The target was the probable Fe(2+)-trafficking protein from Pseudomonadota.

Target sequence: MSRTIFCTFLQREADGQDFQLYPGELGKRIYNEISKEAWAQWQHKQTMLINEKKLSMMNPEHRKLLEQEMVQFLFEGKDVHIEGYTPPEKQ

Starting nanobody (VHH) sequence: QVQLVESGGGLVQSGDSLRLSCTASGRTSDILSSGWYRQAPGKRRELVADIYRGGRTNYADSVKGRFTISRDNTKDTVYLQMNSLKPEDTAVYYCNAVLAPNFEEYWGKGTQVTVSS

The two are predicted to dock like this:
Amino acid sequence: MSRTIFCTFLQREADGQDFQLYPGELGKRIYNEISKEAWAQWQHKQTMLINEKKLSMMNPEHRKLLEQEMVQFLFEGKDVHIEGYTPPEKQ
Amino acid sequence: QVQLVESGGGLVQSGDSLRLSCTASGRTSDILSSGWYRQAPGKRRELVADIYRGGRTNYADSVKGRFTISRDNTKDTVYLQMNSLKPEDTAVYYCNAVLAPNFEEYWGKGTQVTVSS
Repeated sequence: MSRTIFCTFLQREADGQDFQLYPGELGKRIYNEISKEAWAQWQHKQTMLINEKKLSMMNPEHRKLLEQEMVQFLFEGKDVHIEGYTPPEKQ
Repeated sequence: QVQLVESGGGLVQSGDSLRLSCTASGRTSDILSSGWYRQAPGKRRELVADIYRGGRTNYADSVKGRFTISRDNTKDTVYLQMNSLKPEDTAVYYCNAVLAPNFEEYWGKGTQVTVSS
């Protein structure tokens, strides 16, 4: 059963997550504000970051970096590329 | 959740080889990285090697060139091939997995590796 949410990342309505994937208050925010489509884009970006920065998932500092990058990407527009969307910051 | 079961430990002589296996069950599709840690008596647990879902590997300096981590996704199994073993490699070896999305860690019970001189 799908939920429709207003996705902060996409700036439009989209299908929300089926349940809270990420724990805690950040996880609640993701559940309420980040669509399945946006989450998939973050998963792709995460893979690129791990490879580019040669991160080890076994290193707590690297895991903390990834969480920071997640927040910046999903909620703060860092490195966002959405097909057919041009961010207004180049106004 | 994820359960991790190690096997392949034992007593060997200096210069010998040994292969450790770690088989995962449960939420195996969520595993981002798998790896091996070791802990010798009186020492801190240290990372030996890890393998990321995409295939990239990392090794501790003390084992580079001697140990190789690999993965068989059809068996949900990660291997540690340990060549040219030294007495300093004596430790309990633990399998570890880090899972998406919040990097939860899961550990095996460990397997003893003892290298006599």

Every structure and every effect on binding described here was computed rather than measured.

## Round 1: position 52

For Y to Q at position 52, in the binder's CDR2, the model expected binding to rise sharply. Tyrosine had hydrogen-bonded to target T47 and rested against I50 and M57. Glutamine kept target I50, reached L55 and S56, and hydrogen-bonded to S56 and the M57 backbone, which also gained a bond from binder S33. A slim, flexible amide probably suited the polar groups of this target loop better than a ring. The variant became the running best.

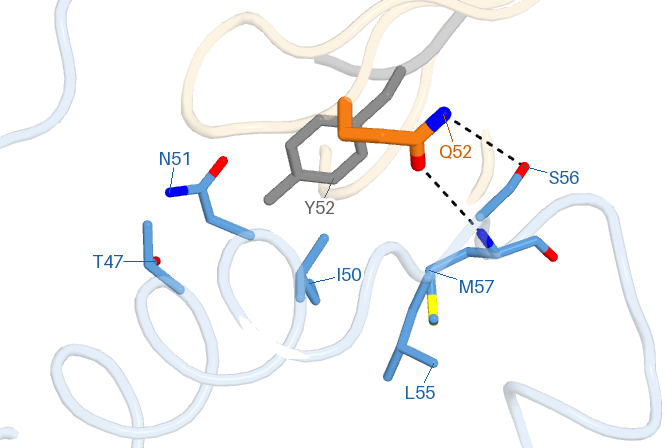
Y to Q at position 52 near target T47, I50, S56 and M57, with the old side chain gray, the new one orange and target residues blue. The close-ups each come from a single predicted structure, whose polar contacts are dashed; some don't hold up in repeat predictions, and the text doesn't count them.

## Round 2: position 103

Once F to L at position 103 was introduced, the binder was predicted to hold the target far more loosely. The CDR3 phenylalanine had lain against target M57, R63 and L66, whereas the leucine variant could not be placed reliably. The smaller side chain may have underfilled that patch in this version of the loop. Phenylalanine stayed.

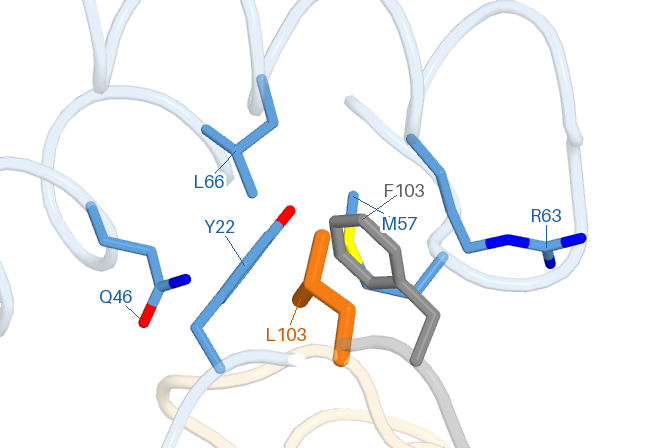
F to L at position 103, beside target M57, R63 and L66.

## Round 3: position 104

Under E to R at position 104, the modelled interaction was disfavoured. Neither side chain made a lasting contact with the target from this CDR3 position, so the contacts did not explain the cost of reversing the charge. The running best was unchanged.

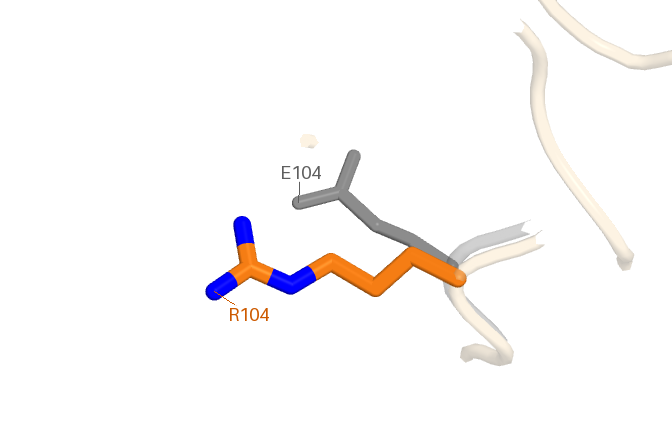
E to R at position 104, with no target residue near enough to be shown.

## Round 4: positions 32 and 33

Checked in silico, L to K at position 32 with S to L at position 33 looked like a large downgrade and was dropped. Both original CDR1 residues had touched target M57, with the leucine also meeting Q46 and the serine bonding to the M57 backbone. No dependable arrangement emerged for the variant. Either a charge beside the methionine or extra bulk near its backbone could have been responsible.

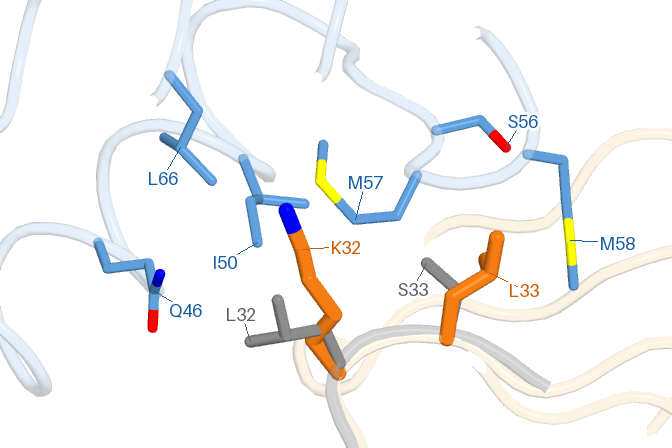
L to K at position 32 and S to L at position 33, overlaid on the earlier design's pose near target Q46, M57 and M58.

## Round 5: positions 35 and 98

G to R at position 35 with V to N at position 98 seemed to diminish predicted affinity greatly. The CDR1 glycine had grazed target M58, and the CDR3 valine had sat against M57, M58 and R63. The variant's placement was uncertain. Crowding by arginine and loss of a nonpolar partner for the methionines were both plausible causes, and neither mutation was kept.

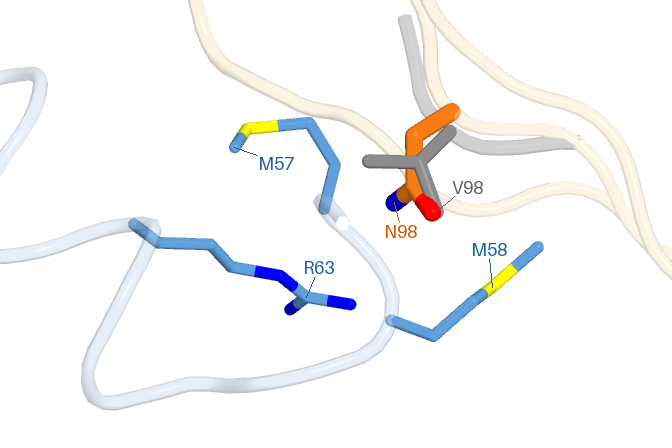
V to N at position 98, overlaid on the earlier design's pose near target M57, M58 and R63.

## Round 6: position 102

When the binder underwent N to T at position 102, its complex was expected to form much less readily. Threonine met target Y22 and P23 just as the CDR3 asparagine had, but binder R56 lost its hydrogen bonds to the backbone of target I50 and L55. The branched side chain may have shifted how this design sat on the target. Asparagine remained.

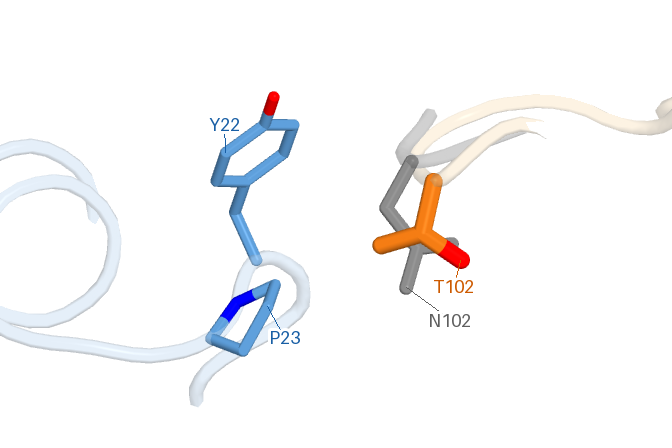
N to T at position 102, beside target Y22 and P23.

## Round 7: position 52

For Q to I at position 52, the model expected binding to fall steeply. Isoleucine retained only target I50, giving up glutamine's contact with L55 and its hydrogen bonds to S56 and the M57 backbone. Binder S33 also lost its hydrogen bond, and target M58 exchanged binder L47 and D50 for E105. This supported the inference that the amide's bonding mattered, and glutamine was retained.

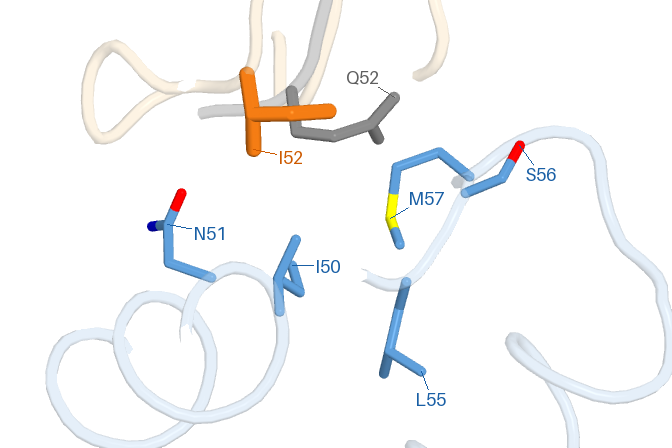
Q to I at position 52, among target I50, L55, S56 and M57.

## Round 8: position 33

Once S to A at position 33 was introduced, the binder was predicted to grip the target more tightly. Alanine gave up serine's hydrogen bond to the target M57 backbone but nestled against both M57 and M58, while binder Y37 and N96 lost contact with M58. A small nonpolar group apparently suited the methionines better than a hydroxyl. This became the running best.

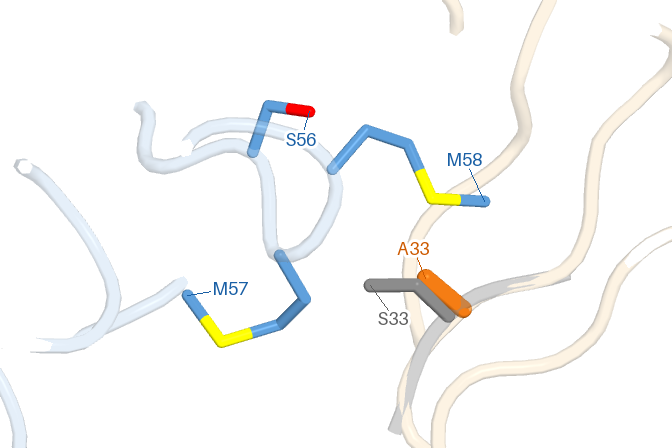
S to A at position 33, next to target S56, M57 and M58.

## Round 9: position 101

Under P to S at position 101, in CDR3, the computed interaction was disfavoured. Proline had leaned on target Y22 and W39, whereas serine only brushed these, L21 and Q43. New contacts arose, including a hydrogen bond from the binder's A100 backbone to target Q46, but others lapsed. The gains perhaps fell short of replacing proline's fit against the aromatic rings. Proline stayed.

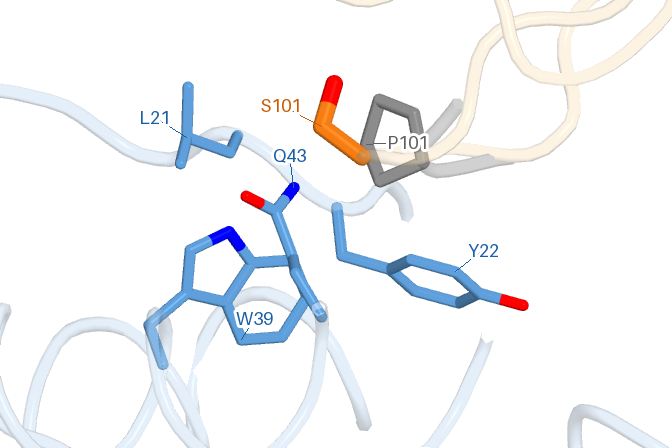
P to S at position 101, near target L21, Y22, W39 and Q43.

## Round 10: positions 56 and 102

Checked in silico, R to A at position 56 with N to G at position 102 looked like a downgrade. The CDR2 arginine had lain along target K54 and L55 and hydrogen-bonded to the I50 and L55 backbone; alanine merely skimmed N51. Glycine kept only a trace of asparagine's contact with target Y22 and P23. Either truncation could have carried the cost, and both were discarded.

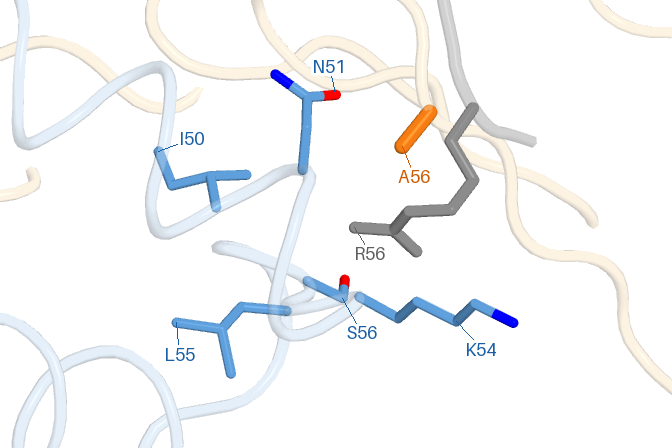
R to A at position 56, near target I50, N51, K54 and L55.

## Round 11: position 103

F to L at position 103, now in a binder carrying A33, seemed to diminish predicted affinity greatly. Leucine preserved the contacts with target R63 and L66 but missed M57, and binder V98 lost target R63. With the rest of CDR3 unchanged, leucine apparently could not stand in for the ring, so the running best stood.

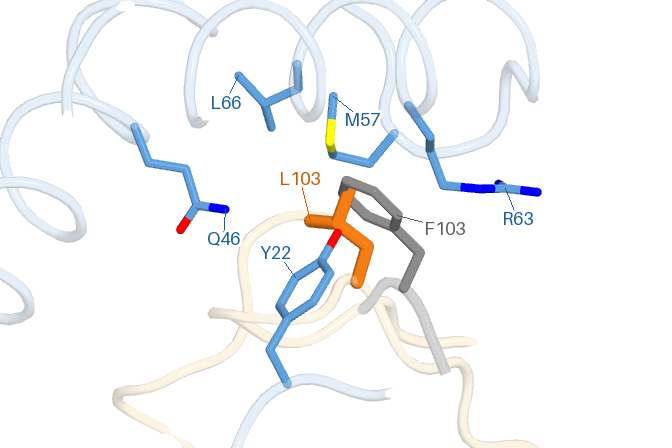
F to L at position 103, with target Y22, M57, R63 and L66.

## Round 12: positions 32 and 98

When the binder underwent L to F at position 32 and V to Y at position 98, its complex was expected to form far less readily. Phenylalanine kept target M57 and traded Q46 for T47 and I50, while tyrosine kept valine's partners and added a hydrogen bond to target R63. However, binder P101 lost target Y22, and binder N102 lost target P23. The added bulk may have displaced CDR3, and the pair was set aside.

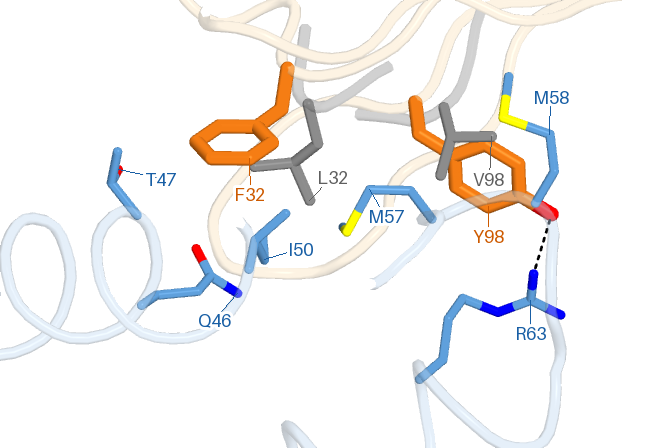
L to F at position 32 and V to Y at position 98, among target T47, I50, M57, M58 and R63.

## Round 13: positions 56 and 101

For R to E at position 56 with P to V at position 101, the model expected a large fall in binding. Glutamate formed a salt bridge with target K54 but lost arginine's bonds to the I50 and L55 backbone, as a carboxylate cannot donate hydrogen bonds. Valine kept target Y22 and exchanged W39 for L21. The effects could not be separated, and neither mutation was carried forward.

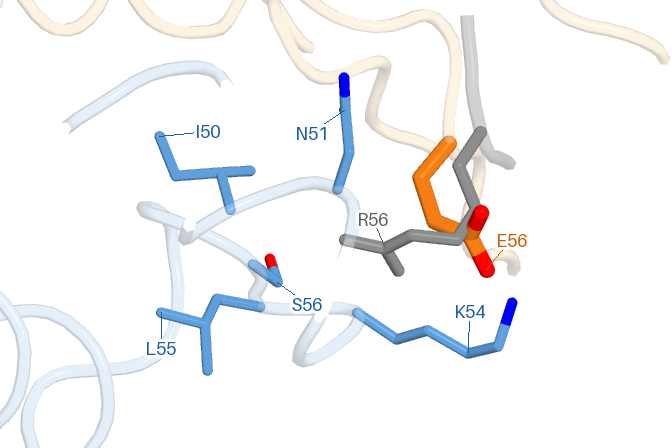
R to E at position 56, beside target I50, K54 and L55.

## Round 14: positions 101 and 103

Once P to S at position 101 and F to L at position 103 were combined, the binder was predicted to bind more tightly. Serine settled against target L21 in place of Y22 and W39, while leucine left target M57 and R63, kept L66 and took up Y22. The binder's A100 backbone bonded to target Q46, although binder Q52 lost its bond to target S56.

Each mutation alone had lowered predicted binding in this same background, so the benefit depended on the pairing. Removing proline may have freed CDR3 to bring leucine onto the tyrosine that proline had vacated. The double mutant became the running best.

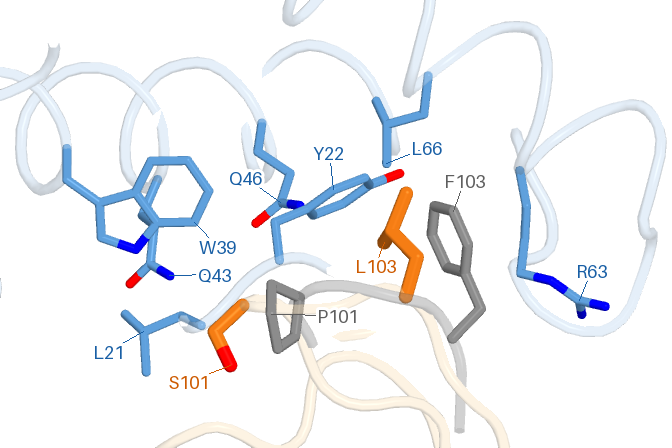
P to S at position 101 and F to L at position 103, among target L21, Y22, W39, R63 and L66.

## Round 15: position 104

Under E to R at position 104, the modelled interaction was essentially unaffected. Arginine rested against target P23, which glutamate had only grazed, while binder D50 lost its hydrogen bond to target S56. Gain and loss may have cancelled, and the running best kept glutamate.

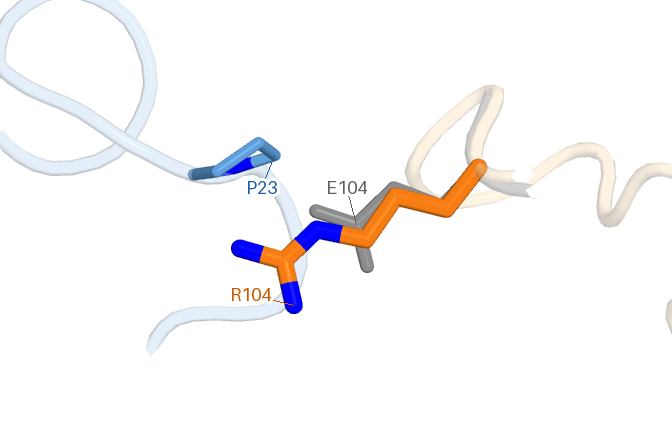
E to R at position 104, beside target P23.

## Round 16: position 101

Checked in silico, S to R at position 101 looked like a severe downgrade. Arginine touched target L21 as serine had, but binder L103 came away from target Y22. The long, charged side chain probably disturbed the loop arrangement that supported the leucine. Serine stayed.

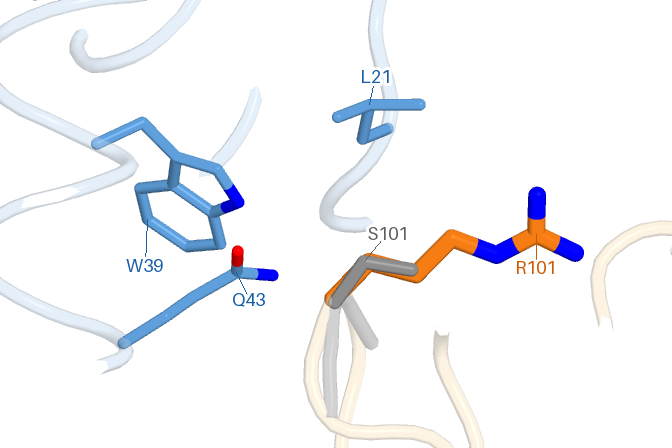
S to R at position 101, near target L21, W39 and Q43.

## Round 17: positions 54 and 102

G to D at position 54 with N to T at position 102 seemed to enhance predicted affinity. In CDR2, aspartate only skimmed target N51, as glycine had. Threonine sat against target P23, where asparagine had by now been making only glancing contact. Binder R56 gained a hydrogen bond to the target K54 backbone, and binder V98 and L103 reached target R63 and E67 respectively, though some contacts with target Q46, T47 and S56 lapsed.

The contrast with round 6 could have reflected the aspartate or the mutations adopted since then, so neither new residue earned sole credit. Both entered the running best.

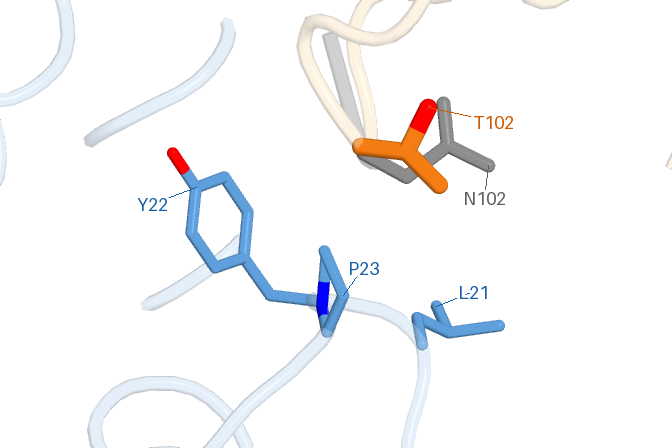
N to T at position 102, near target L21, Y22 and P23.

## Round 18: positions 50 and 103

When the binder underwent D to G at position 50 and L to F at position 103, its complex was expected to form much less readily. The CDR2 aspartate had abutted target M58, and the leucine had met target Y22, L66 and E67. The variant yielded no trustworthy geometry. A gap beside the methionine or a ring too large for the altered CDR3 might have been the cause, and the pair was dropped.

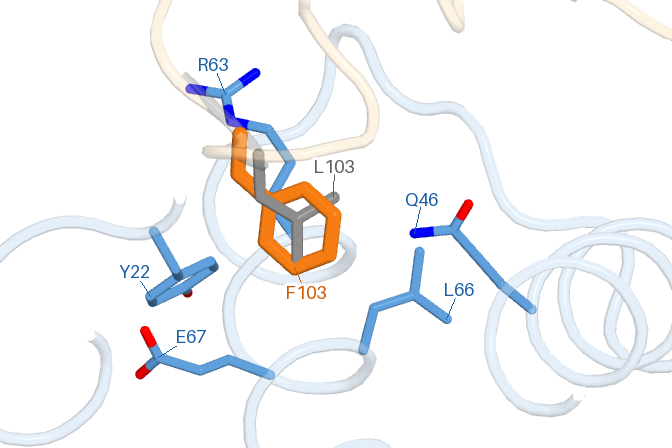
L to F at position 103, beside target Y22, R63, L66 and E67.

## Round 19: positions 35 and 101

For G to R at position 35 with S to T at position 101, the model expected binding to fall sharply. Glycine had lain just within reach of target M58 and serine against target L21, but the variant could not be positioned with confidence. The similar result in round 5 cast suspicion on arginine, although it was never tested alone. The running best was unchanged.

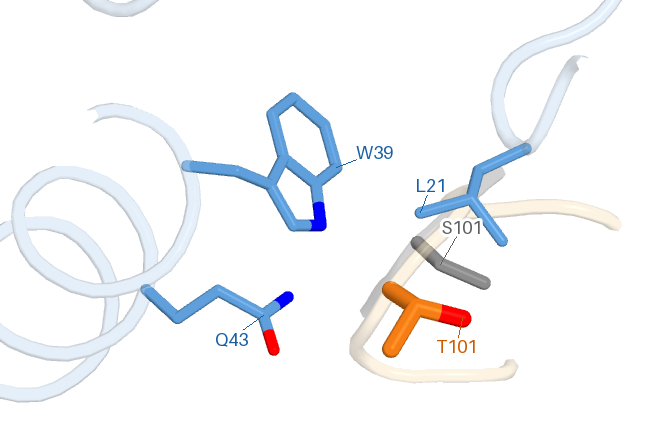
S to T at position 101, near target L21, W39 and Q43.

## The resulting design

The best design overall came from round 17 and was predicted to bind far better than the starting nanobody. It carried S to A at position 33, Y to Q at position 52, G to D at position 54, P to S at position 101, N to T at position 102 and F to L at position 103.

Final sequence: QVQLVESGGGLVQSGDSLRLSCTASGRTSDILASGWYRQAPGKRRELVADIQRDGRTNYADSVKGRFTISRDNTKDTVYLQMNSLKPEDTAVYYCNAVLASTLEEYWGKGTQVTVSS

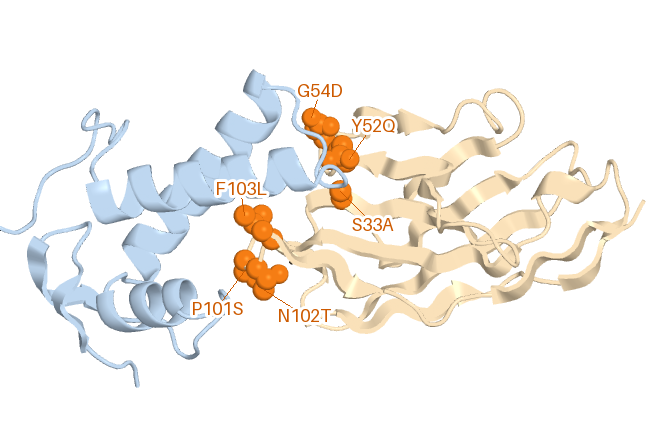
The whole final complex, with the target pale blue, the binder pale orange and the side chains that differ from the start as orange spheres.

## What the predictions favoured

Around target M57 and M58, the predictions favoured modestly sized binder side chains: nonpolar L32, A33 and V98 against the former, and D50 and N96 against the latter. The backbone of the same target loop called for hydrogen-bond donors, supplied by binder Q52 and R56, with glutamine far ahead of tyrosine or isoleucine at position 52.

In CDR3, the predictions favoured a small serine at 101 paired with leucine at 103, which lay against target Y22, L66 and E67. Binder T102 and E104 met target P23, the binder's A100 backbone bonded to target Q46, and binder E105 formed a salt bridge with target R63, although positions 100 and 105 were never varied.

The predictions argued against arginine at binder position 101 and against adopting either half of the serine and leucine pair alone. On the weaker evidence of combined mutations, they also discouraged removing the binder's arginine at 56 and placing bulkier or more polar side chains at 32, 33, 35 or 98, close to the target's methionines.